# Shaping a nanobody against nitrogen regulatory protein P-II 1

The target was bacterial nitrogen regulatory protein P-II 1: MKEIKAIIRPAKLLEVTEELHAIDGLPGVTVSEIKGFGKSRAQNAQDKIVYEMVELVPRIQLEVVVDEDMVEKVVSVIRKHAHTGTAGDGKIFVSTVDDIIKIRTNERGRAAI

The starting binder was a nanobody of 122 residues: EVQLVESGGGLVQAGGSLRLFCAASGFTIDNYIVAWLRQAPGKRREWVAMILTEGSTVYADSVKDRFTISRDNAKNTVSLQMNSLKPEDTAIYFCAAIAVNPGGPETLNLHWGQGTQVTVSS

Predicted starting complex, target first:
Amino acid sequence: MKEIKAIIRPAKLLEVTEELHAIDGLPGVTVSEIKGFGKSRAQNAQDKIVYEMVELVPRIQLEVVVDEDMVEKVVSVIRKHAHTGTAGDGKIFVSTVDDIIKIRTNERGRAAI
Amino acid sequence: EVQLVESGGGLVQAGGSLRLFCAASGFTIDNYIVAWLRQAPGKRREWVAMILTEGSTVYADSVKDRFTISRDNAKNTVSLQMNSLKPEDTAIYFCAAIAVNPGGPETLNLHWGQGTQVTVSS
């Protein structure tokens, strides 16, 4: 099992989630609001660098757990529909999930999805 | 029963204003990201504005500085104030709501309204 975590622009959320919904056999998708920072520097006339101002930028985090044979399809859909071609488009992380436990039922592994 | 219902559409002259409303019933909008989208005849649906649960807003470049999205969680509504309307703003306007759910994978809670027509005459 693989976890796909994507950080995308808020403006791309509905397009990406609609296209993910069209994938047969896709389990649920977790949607979270997050903030990322872009470095901004403010300099005082007396000091060259007095402080570094951090501007937090709103982003959307999507999380989905899938079988390994679905990873390429899910990644391709997310990348295609989240892409603008400009800096700040975000990233997709793919990681291995060793085990999954459903809190309500104590089901484990694939059955827990 | 879960519904989103848009209202406030109509015919307006170029340069005019309209205020659209999106009312939710059967769920509370507090934990939903809400967006306005529009679809002009023969064109693809495009997003217009979005408001996050914490109140941050994002706008399409084509409507920036003319449109304002607001949420009123007490009334369970989101609104879109549209100023300086142009004939190019003519479209069916939809609201959509997507649940924020930080607790792991779940069924996607995405709700769509039926749409409200906005027609801007020159």
């Amino acid at each position: 099992m693989k976890e796909i975590k994507a950080i995308i622009r808020p403006a791309k959320l509905l397009e990406v989630t609609e296209e993910l919904h069209a994938i047969d056999g896709l389990p649920g998708v977790t949607v979270s609001e997050i903030k990322g920072f872009g470095k901004s520097r403010a300099q005082n006339a007396q000091d060259k660098i007095v402080y570094e101002m951090v501007e937090l930028v709103p982003r959307i985090q999507l999380e989905v757990v899938v079988d390994e044979d679905m990873v390429e399809k899910v990644v391709s859909v997310i990348r295609k529909h989240a892409h603008t071609g400009t800096a700040g488009d975000g990233k997709i992380f793919v990681s291995t999930v060793d085990d999954i436990i459903k809190i309500r039922t104590n089901e484990r592994g694939r059955a827990a999805i | 029963e879960v519904q989103l219902v848009e209202s406030g559409g109509g015919l307006v002259q170029a340069g005019g204003s309209l205020r659209l409303f999106c009312a939710a019933s059967g769920f509370t909008i507090d934990n939903y990201i809400v967006a306005w989208l529009r679809q002009a005849p023969g064109k693809r649906r495009e997003w217009v504005a979005m408001i996050l649960t914490e109140g941050s807003t994002v706008y399409a470049d084509s409507v920036k500085d003319r449109f304002t999205i607001s949420r009123d969680n007490a009334k369970n509504t989101v609104s879109l104030q549209m100023n300086s309307l142009k004939p190019e703003d003519t479209a069916i306007y939809f609201c959509a709501a997507i649940a924020v759910n930080p607790g792991g994978p779940e069924t996607l809670n995405l709700h769509w309204g039926q749409g409200t027509q906005v027609t801007v005459s020159s």

The site combined a helix, running from target P10 to H21, with a neighboring loop and strand from G28 to K35. It offered hydrophobic side chains such as L13, L14 and V31, charged ones at E18, E33 and K35, and backbone groups available for hydrogen bonding. The nanobody met it with its three binding loops, CDR1 to CDR3, and part of its framework.

All structures and binding outcomes here were predicted by computation, and none was measured. Residues are numbered sequentially along each chain, not by an antibody scheme. Each mutant was made from, and compared with, the best design so far, called the baseline.

## 1. I33N, V58F and L108Q

This mutant was predicted to bind far worse than the starting design. In the baseline, binder I33 lay against target L13 and E33, binder V58 against P10, and binder L108 against T17 and H21. The mutant could not be placed reliably on the target. Making two hydrophobic side chains polar may have weakened the packing, but no replacement was tested separately.

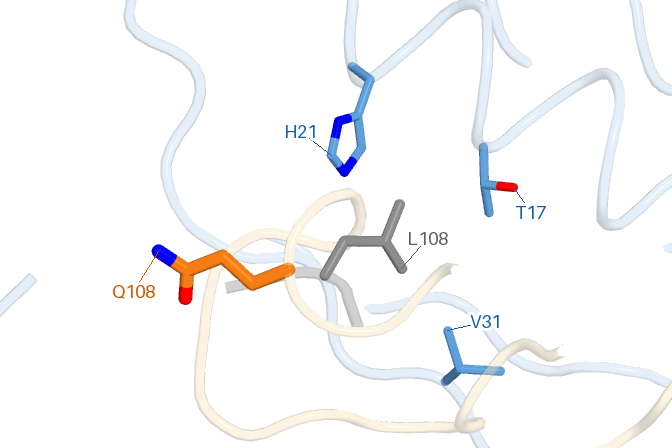
L108Q overlaid on the baseline pose, with the old side chain in gray, the new one in orange, and target T17, H21 and V31 in blue. Throughout, dashed lines are the polar contacts of just the one model drawn; the text follows the consensus of the predictions, so the two can differ.

## 2. A35I, L52Y and V58F

Predicted binding stayed about the same. In CDR2, L52 had only grazed target E33, P58 and I60, whereas tyrosine rested against them and hydrogen-bonded to the backbone of R59. Binder position 58 switched from target P10 to P58, and position 35 remained peripheral. The added contacts brought no net benefit, so the baseline was kept.

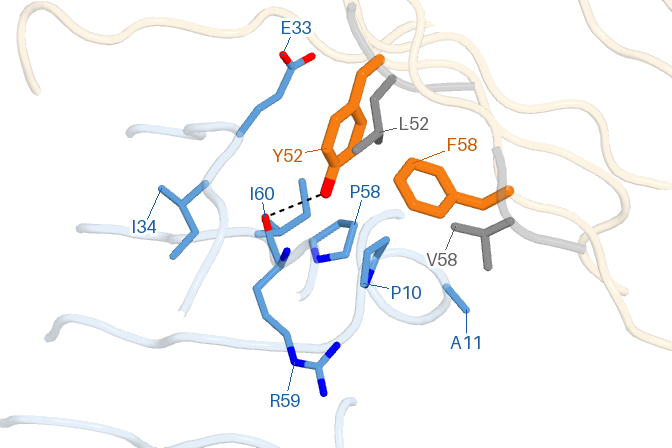
L52Y and V58F near target P10, E33, P58, R59 and I60.

## 3. G103P

Proline at this CDR3 position made little difference to predicted binding. Neither it nor the original glycine touched the target consistently, although binder V100 and N101 gained contacts with target S32. The loop apparently tolerated a stiffer backbone here, but the replacement was not carried forward.

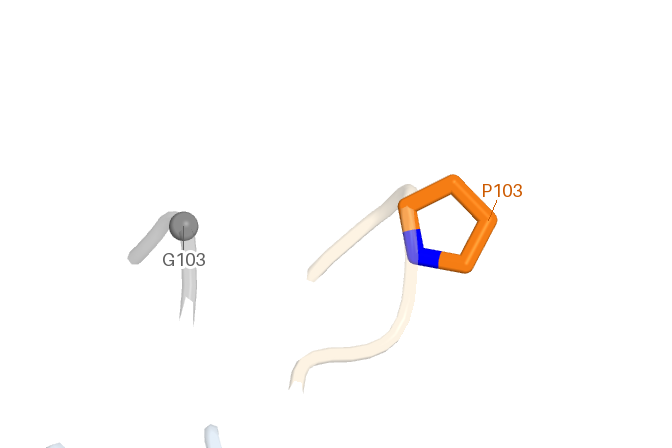
G103P, with the old binder overlaid on the new pose and no target residue close enough to draw.

## 4. I33F

With phenylalanine at this CDR1 position, the nanobody was predicted to bind far worse. The isoleucine had sat against target L13 and E33, and the mutant had no dependable binding pose. Because phenylalanine is also hydrophobic, this single replacement suggested that size and shape mattered: a rigid ring may not fit where a compact, branched chain did.

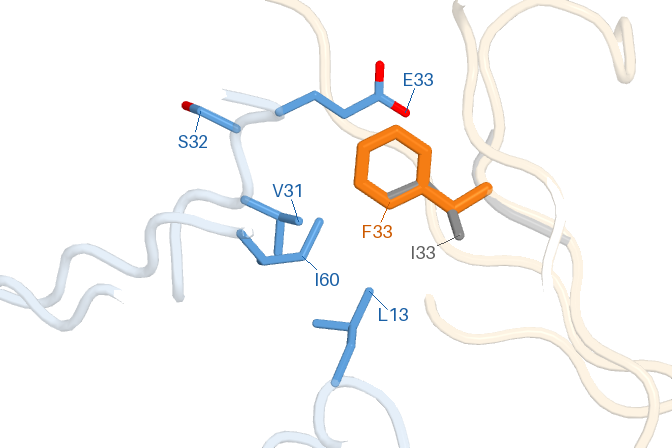
I33F overlaid on the baseline pose, among target L13, V31, E33 and I60.

## 5. S56Q, V100Y and L108G

Together, these replacements were predicted to bind far worse. Binder S56 had been at the fringe near target K35 and P58, while binder V100 leaned on E33 and binder L108 covered T17 and H21. The new contacts were too uncertain to interpret. Glycine removed a side chain from the helix face and tyrosine may have crowded the strand, but their effects could not be separated.

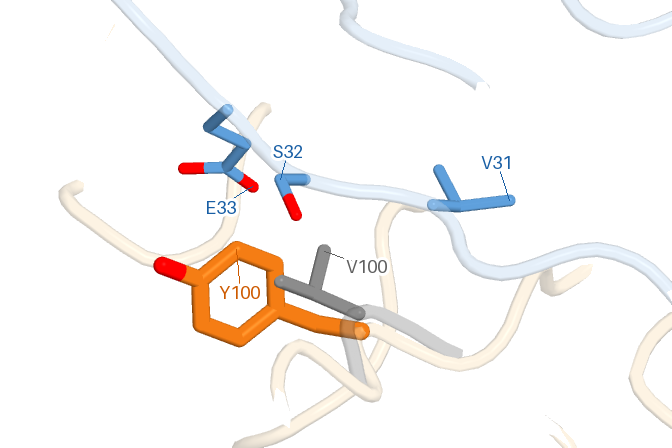
V100Y beside target V31, S32 and E33.

## 6. T53R, I98Y and E106F

The prediction here was for worse binding. Binder R53 formed a salt bridge with target E33, and binder Y98 gained a hydrogen bond to T17 while losing contact with V31. Binder F106 lay against target H21, G28 and V29, but lacked the backbone hydrogen bond that E106 had made to V29.

The backbone pairing of binder N101 with target V31 also disappeared. The bulky rings may have pulled CDR3 away from the strand, at a cost the new contacts could not repay.

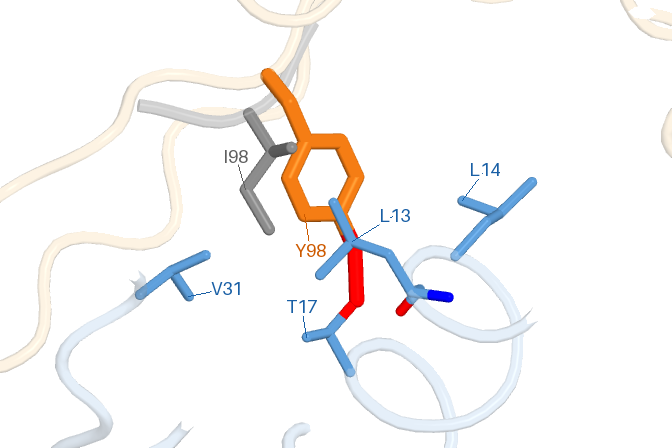
I98Y among target L13, L14, T17 and V31.

## 7. M50W, G103R and P105A

This combination was predicted to bind worse. In CDR2, M50 had touched target P10; tryptophan also reached L13 and L14 and hydrogen-bonded to the P10 backbone. Binder R103 and A105 made only glancing contacts around target T30. Meanwhile, binder I33 lost its packing against L13, so the large ring may have displaced a useful neighbor.

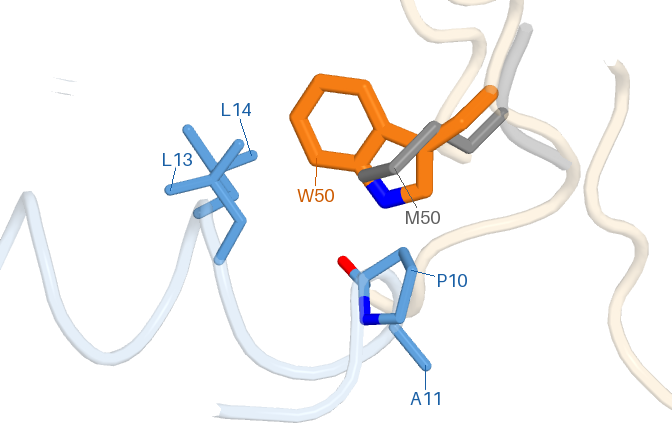
M50W beside target P10, A11, L13 and L14.

## 8. I33M, L52H and L108S

Far worse binding was predicted for this mutant. It altered binder I33, which had met target L13 and E33, the lightly engaged L52, and L108, which had rested on the target helix. No trustworthy pose emerged. Methionine lacks isoleucine's branching and serine is much smaller and more polar than leucine, so poorer packing was plausible, though the histidine could also have contributed.

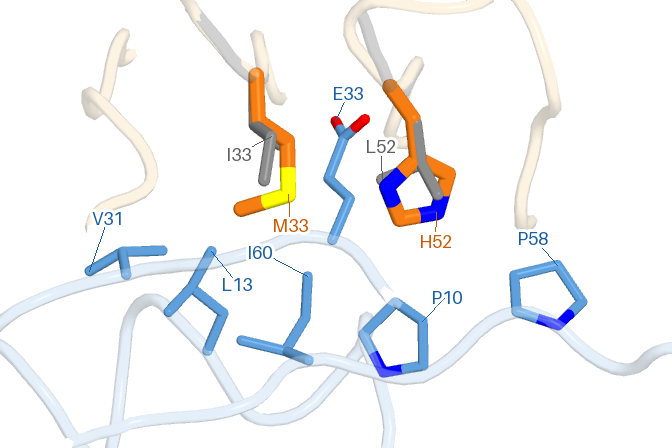
I33M and L52H overlaid on the baseline pose, near target L13, E33, P58 and I60.

## 9. I33R, T53A and V100I

The nanobody carrying these replacements was predicted to bind far worse. All three original residues had contacted target E33, and the mutant's position on the target was uncertain. Arginine might seem a natural partner for that glutamate, but binder position 33 also faced the hydrophobic target L13, where a long, charged chain may have been hard to accommodate.

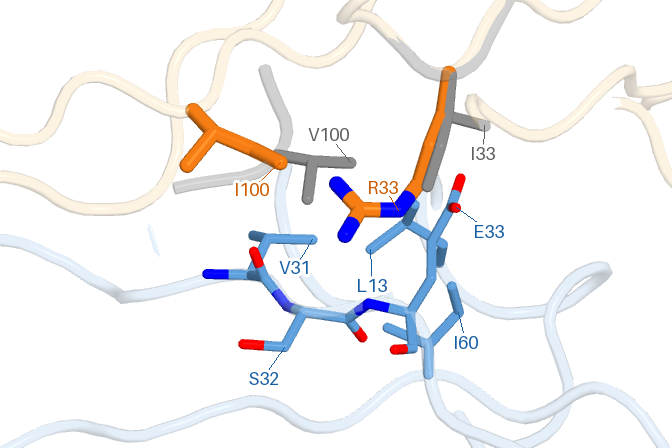
I33R and V100I overlaid on the baseline pose, near target L13, V31, S32 and E33.

## 10. A96K

Predicted binding was essentially unchanged. The alanine, at the base of CDR3, had nestled against target L14, while lysine only brushed it. The flexible chain may have turned its charge toward solvent. The starting design remained the baseline.

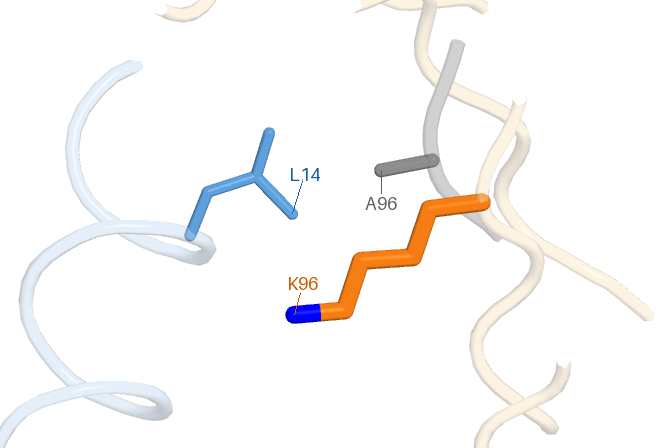
A96K next to target L14.

## 11. T53V, I98V and P105D

This mutant was predicted to bind about as well as the baseline and was not kept. Binder V53 lost threonine's side-chain hydrogen bond to target E33 but preserved the backbone bond and packing. Binder V98 gave up target T17 while retaining L13, L14 and V31, and binder D105 formed a salt bridge with target K102. The effects may have been individually small or may have cancelled.

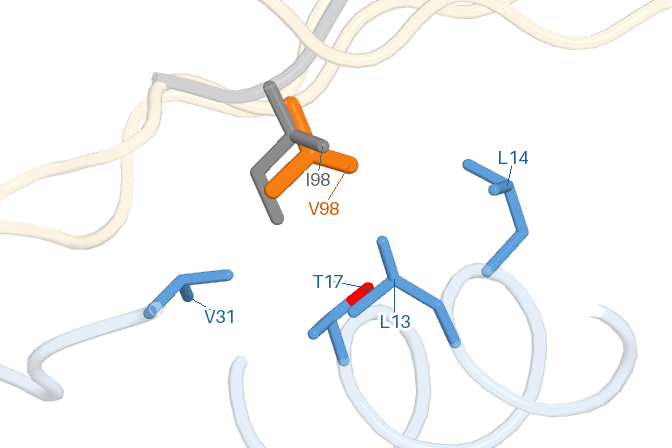
I98V with target L13, L14, T17 and V31.

## 12. P105Q

Glutamine at this CDR3 position was predicted to bind better, and the mutant became the baseline. Proline had only skimmed target G28 and T30. Glutamine hydrogen-bonded to the backbones of G28 and V65, fitted against G28, V64 and V65, and bonded to T30 through its own backbone.

The gain could have had two sources: glutamine has a side-chain amide suited to exposed backbone groups, and it restores the backbone NH that proline lacks. Nearby, binder N101 settled against target T30, although binder L108 lost contact with H21.

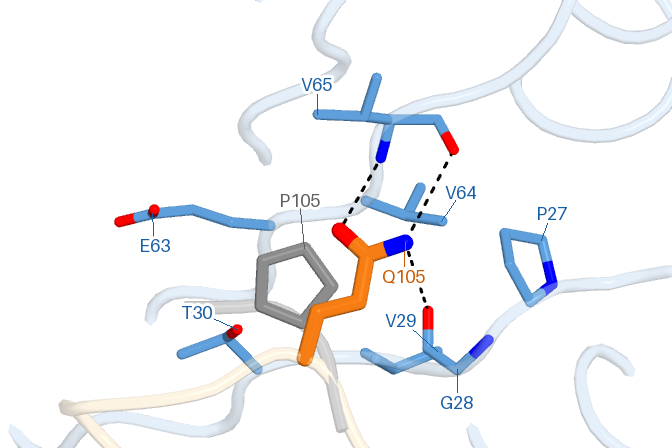
P105Q among target G28, V29, T30, V64 and V65.

## 13. V58I, N101D and G104E

Against the new baseline, this mutant was predicted to bind worse. Binder I58 still touched target P10. Binder D101 kept its backbone pairing with target V31, but lost asparagine's packing against T30 and its side-chain bonds to the V29 and V31 backbones. Binder E104 traded a backbone bond to T30 for a salt bridge with target R104.

Unlike asparagine, a charged aspartate side chain cannot donate hydrogen bonds to backbone carbonyls. That was a plausible cause, though N101D was not tested alone.

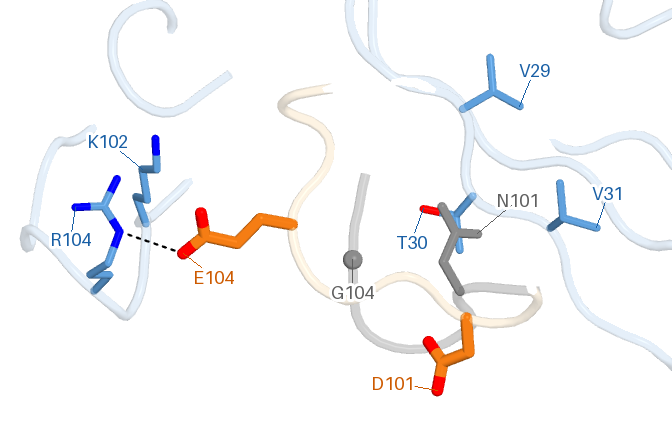
Binder N101D and G104E with target V29, T30, V31, K102 and R104.

## 14. E106S

Serine left predicted binding about where it was. Like the glutamate, it paired with target V29 backbone to backbone, which probably explained why the side chain could shrink without penalty. Neighboring CDR3 residues gained packing against target V29 and E18, but the baseline stood.

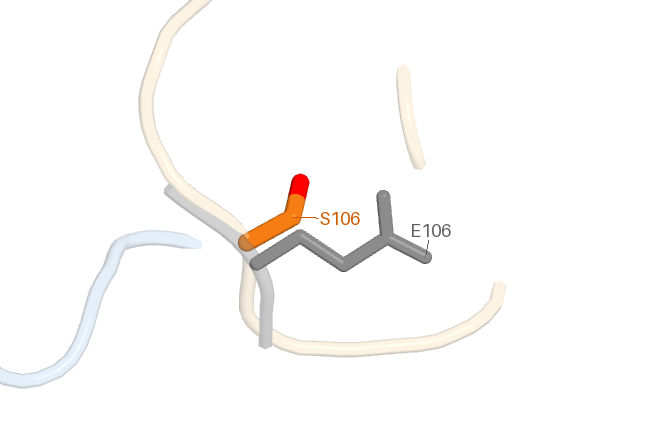
E106S, with no target residue near enough to be shown.

## 15. L52V

Shortening this CDR2 side chain was predicted to make binding far worse. Leucine had lightly touched target E33, P58 and I60, whereas valine sat against E33 alone. Farther away, binder N101 lost its bond to the target V29 backbone and its packing against T30. Valine branches closer to the backbone and may have shifted the fit, but the local contacts did not explain so large a drop.

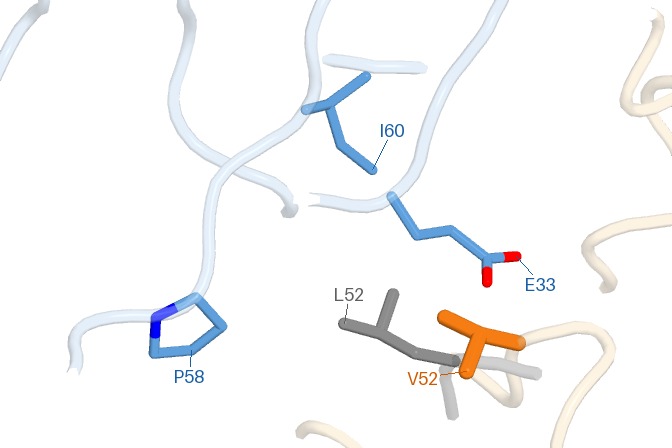
L52V near target E33, P58 and I60.

## 16. T53V, V58L and A99K

This mutant was predicted to bind better, and all three replacements joined Q105 in the baseline. Binder V53 kept the packing and backbone bond to target E33 without threonine's hydroxyl bond. Binder L58 still met target P10, and K99, like the alanine before it, hardly reached target V31.

The gains appeared elsewhere: binder E54 added a backbone bond to target E33, binder Q105 reached V29, and binder L108 regained H21. The interface may have settled more snugly, but no single replacement could take the credit.

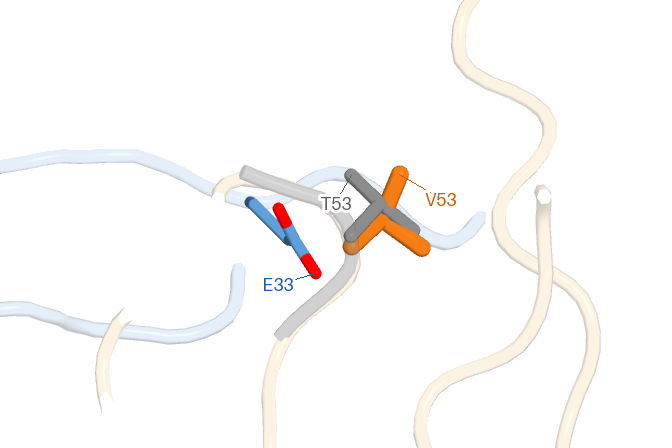
T53V beside target E33.

## 17. I98V, P102G and E106V

No clear change in binding was predicted, and the baseline stayed. At binder position 98, valine kept target L13 and L14 and exchanged T17 for V31. Binder G102 made a backbone bond to V31, which proline had only grazed, while binder Q105 lost its packing against V29. Binder V106 preserved the backbone pairing with V29, again suggesting that glutamate was dispensable there.

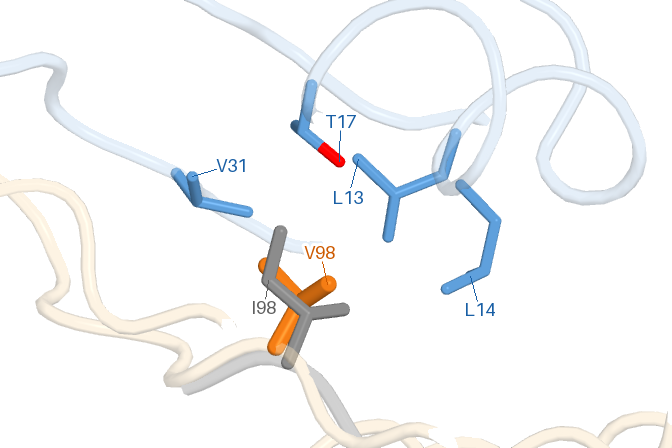
I98V alongside target L13, L14, T17 and V31.

## 18. S56T, I98V and G104M

Better binding was predicted for this combination, which became the baseline. Binder T56, like the serine, stayed at the margin near target K35 and P58. Binder V98 contacted target L13 and V31, where isoleucine had met L13, L14 and T17. Binder M104 kept glycine's backbone bond to target T30.

These contacts did not readily explain the gain. Replacing glycine may have steadied CDR3, but that was not isolated, and I98V had already appeared in two neutral mutants.

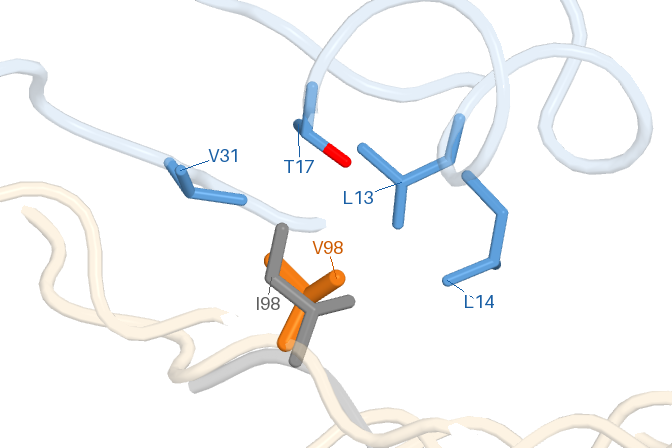
I98V shown with target L13, L14, T17 and V31.

## 19. L52I

Swapping leucine for its isomer was predicted to worsen binding, so leucine stayed. Both rested against target E33, and binder E54 was no longer close to that like charge, so the contacts offered no clear explanation. Taken with the loss for valine and the tolerance of tyrosine in mutant 2, the result suggested that branching next to the backbone suited position 52 poorly.

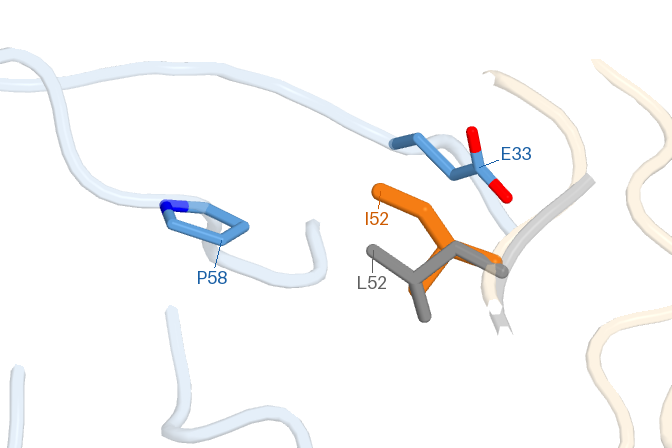
L52I beside target E33 and P58.

## The final design

Mutant 18 was the best overall, carrying T53V, S56T, V58L, I98V, A99K, G104M and P105Q. It was predicted to bind far better than the starting nanobody, with a confidently modelled interface.

Its sequence was: EVQLVESGGGLVQAGGSLRLFCAASGFTIDNYIVAWLRQAPGKRREWVAMILVEGTTLYADSVKDRFTISRDNAKNTVSLQMNSLKPEDTAIYFCAAVKVNPGMQETLNLHWGQGTQVTVSS

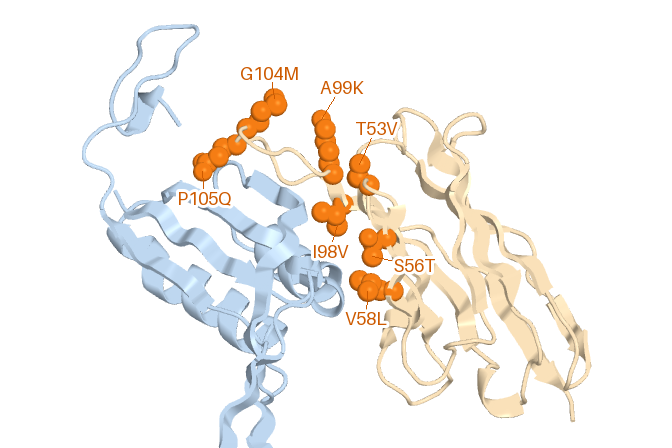
The final complex, with the target in pale blue, the binder in pale orange, and side chains that differ from the start as orange spheres.

## What this target wants from a binder

The predictions favored a CDR3 that followed target G28 to V31 through hydrogen bonds, with neutral amides at binder N101 and Q105. P105Q was the only replacement to improve predicted binding on its own. Binder positions 104 and 106 worked through their backbones: methionine suited the first, and glutamate, serine or valine the second.

Along the target helix and adjoining strand, the predictions favored moderately sized hydrophobic residues: binder I33, M50, L58, L108, and valine or isoleucine at 98. Every mutant that changed I33 or L108 fared far worse, though only I33 was changed alone. Near target E33, leucine suited binder position 52, and valine or threonine suited 53. Binder R45 and E54 supplied salt bridges to target E18 and K35, but were never varied.

The predictions argued against phenylalanine at binder position 33 and valine or isoleucine at 52. More tentatively, they disfavored large rings at 50, 98, 100 and 106, and aspartate at 101. No mutant that added a salt bridge improved predicted binding, so the favored approach was to preserve close packing and satisfy the target's exposed backbone.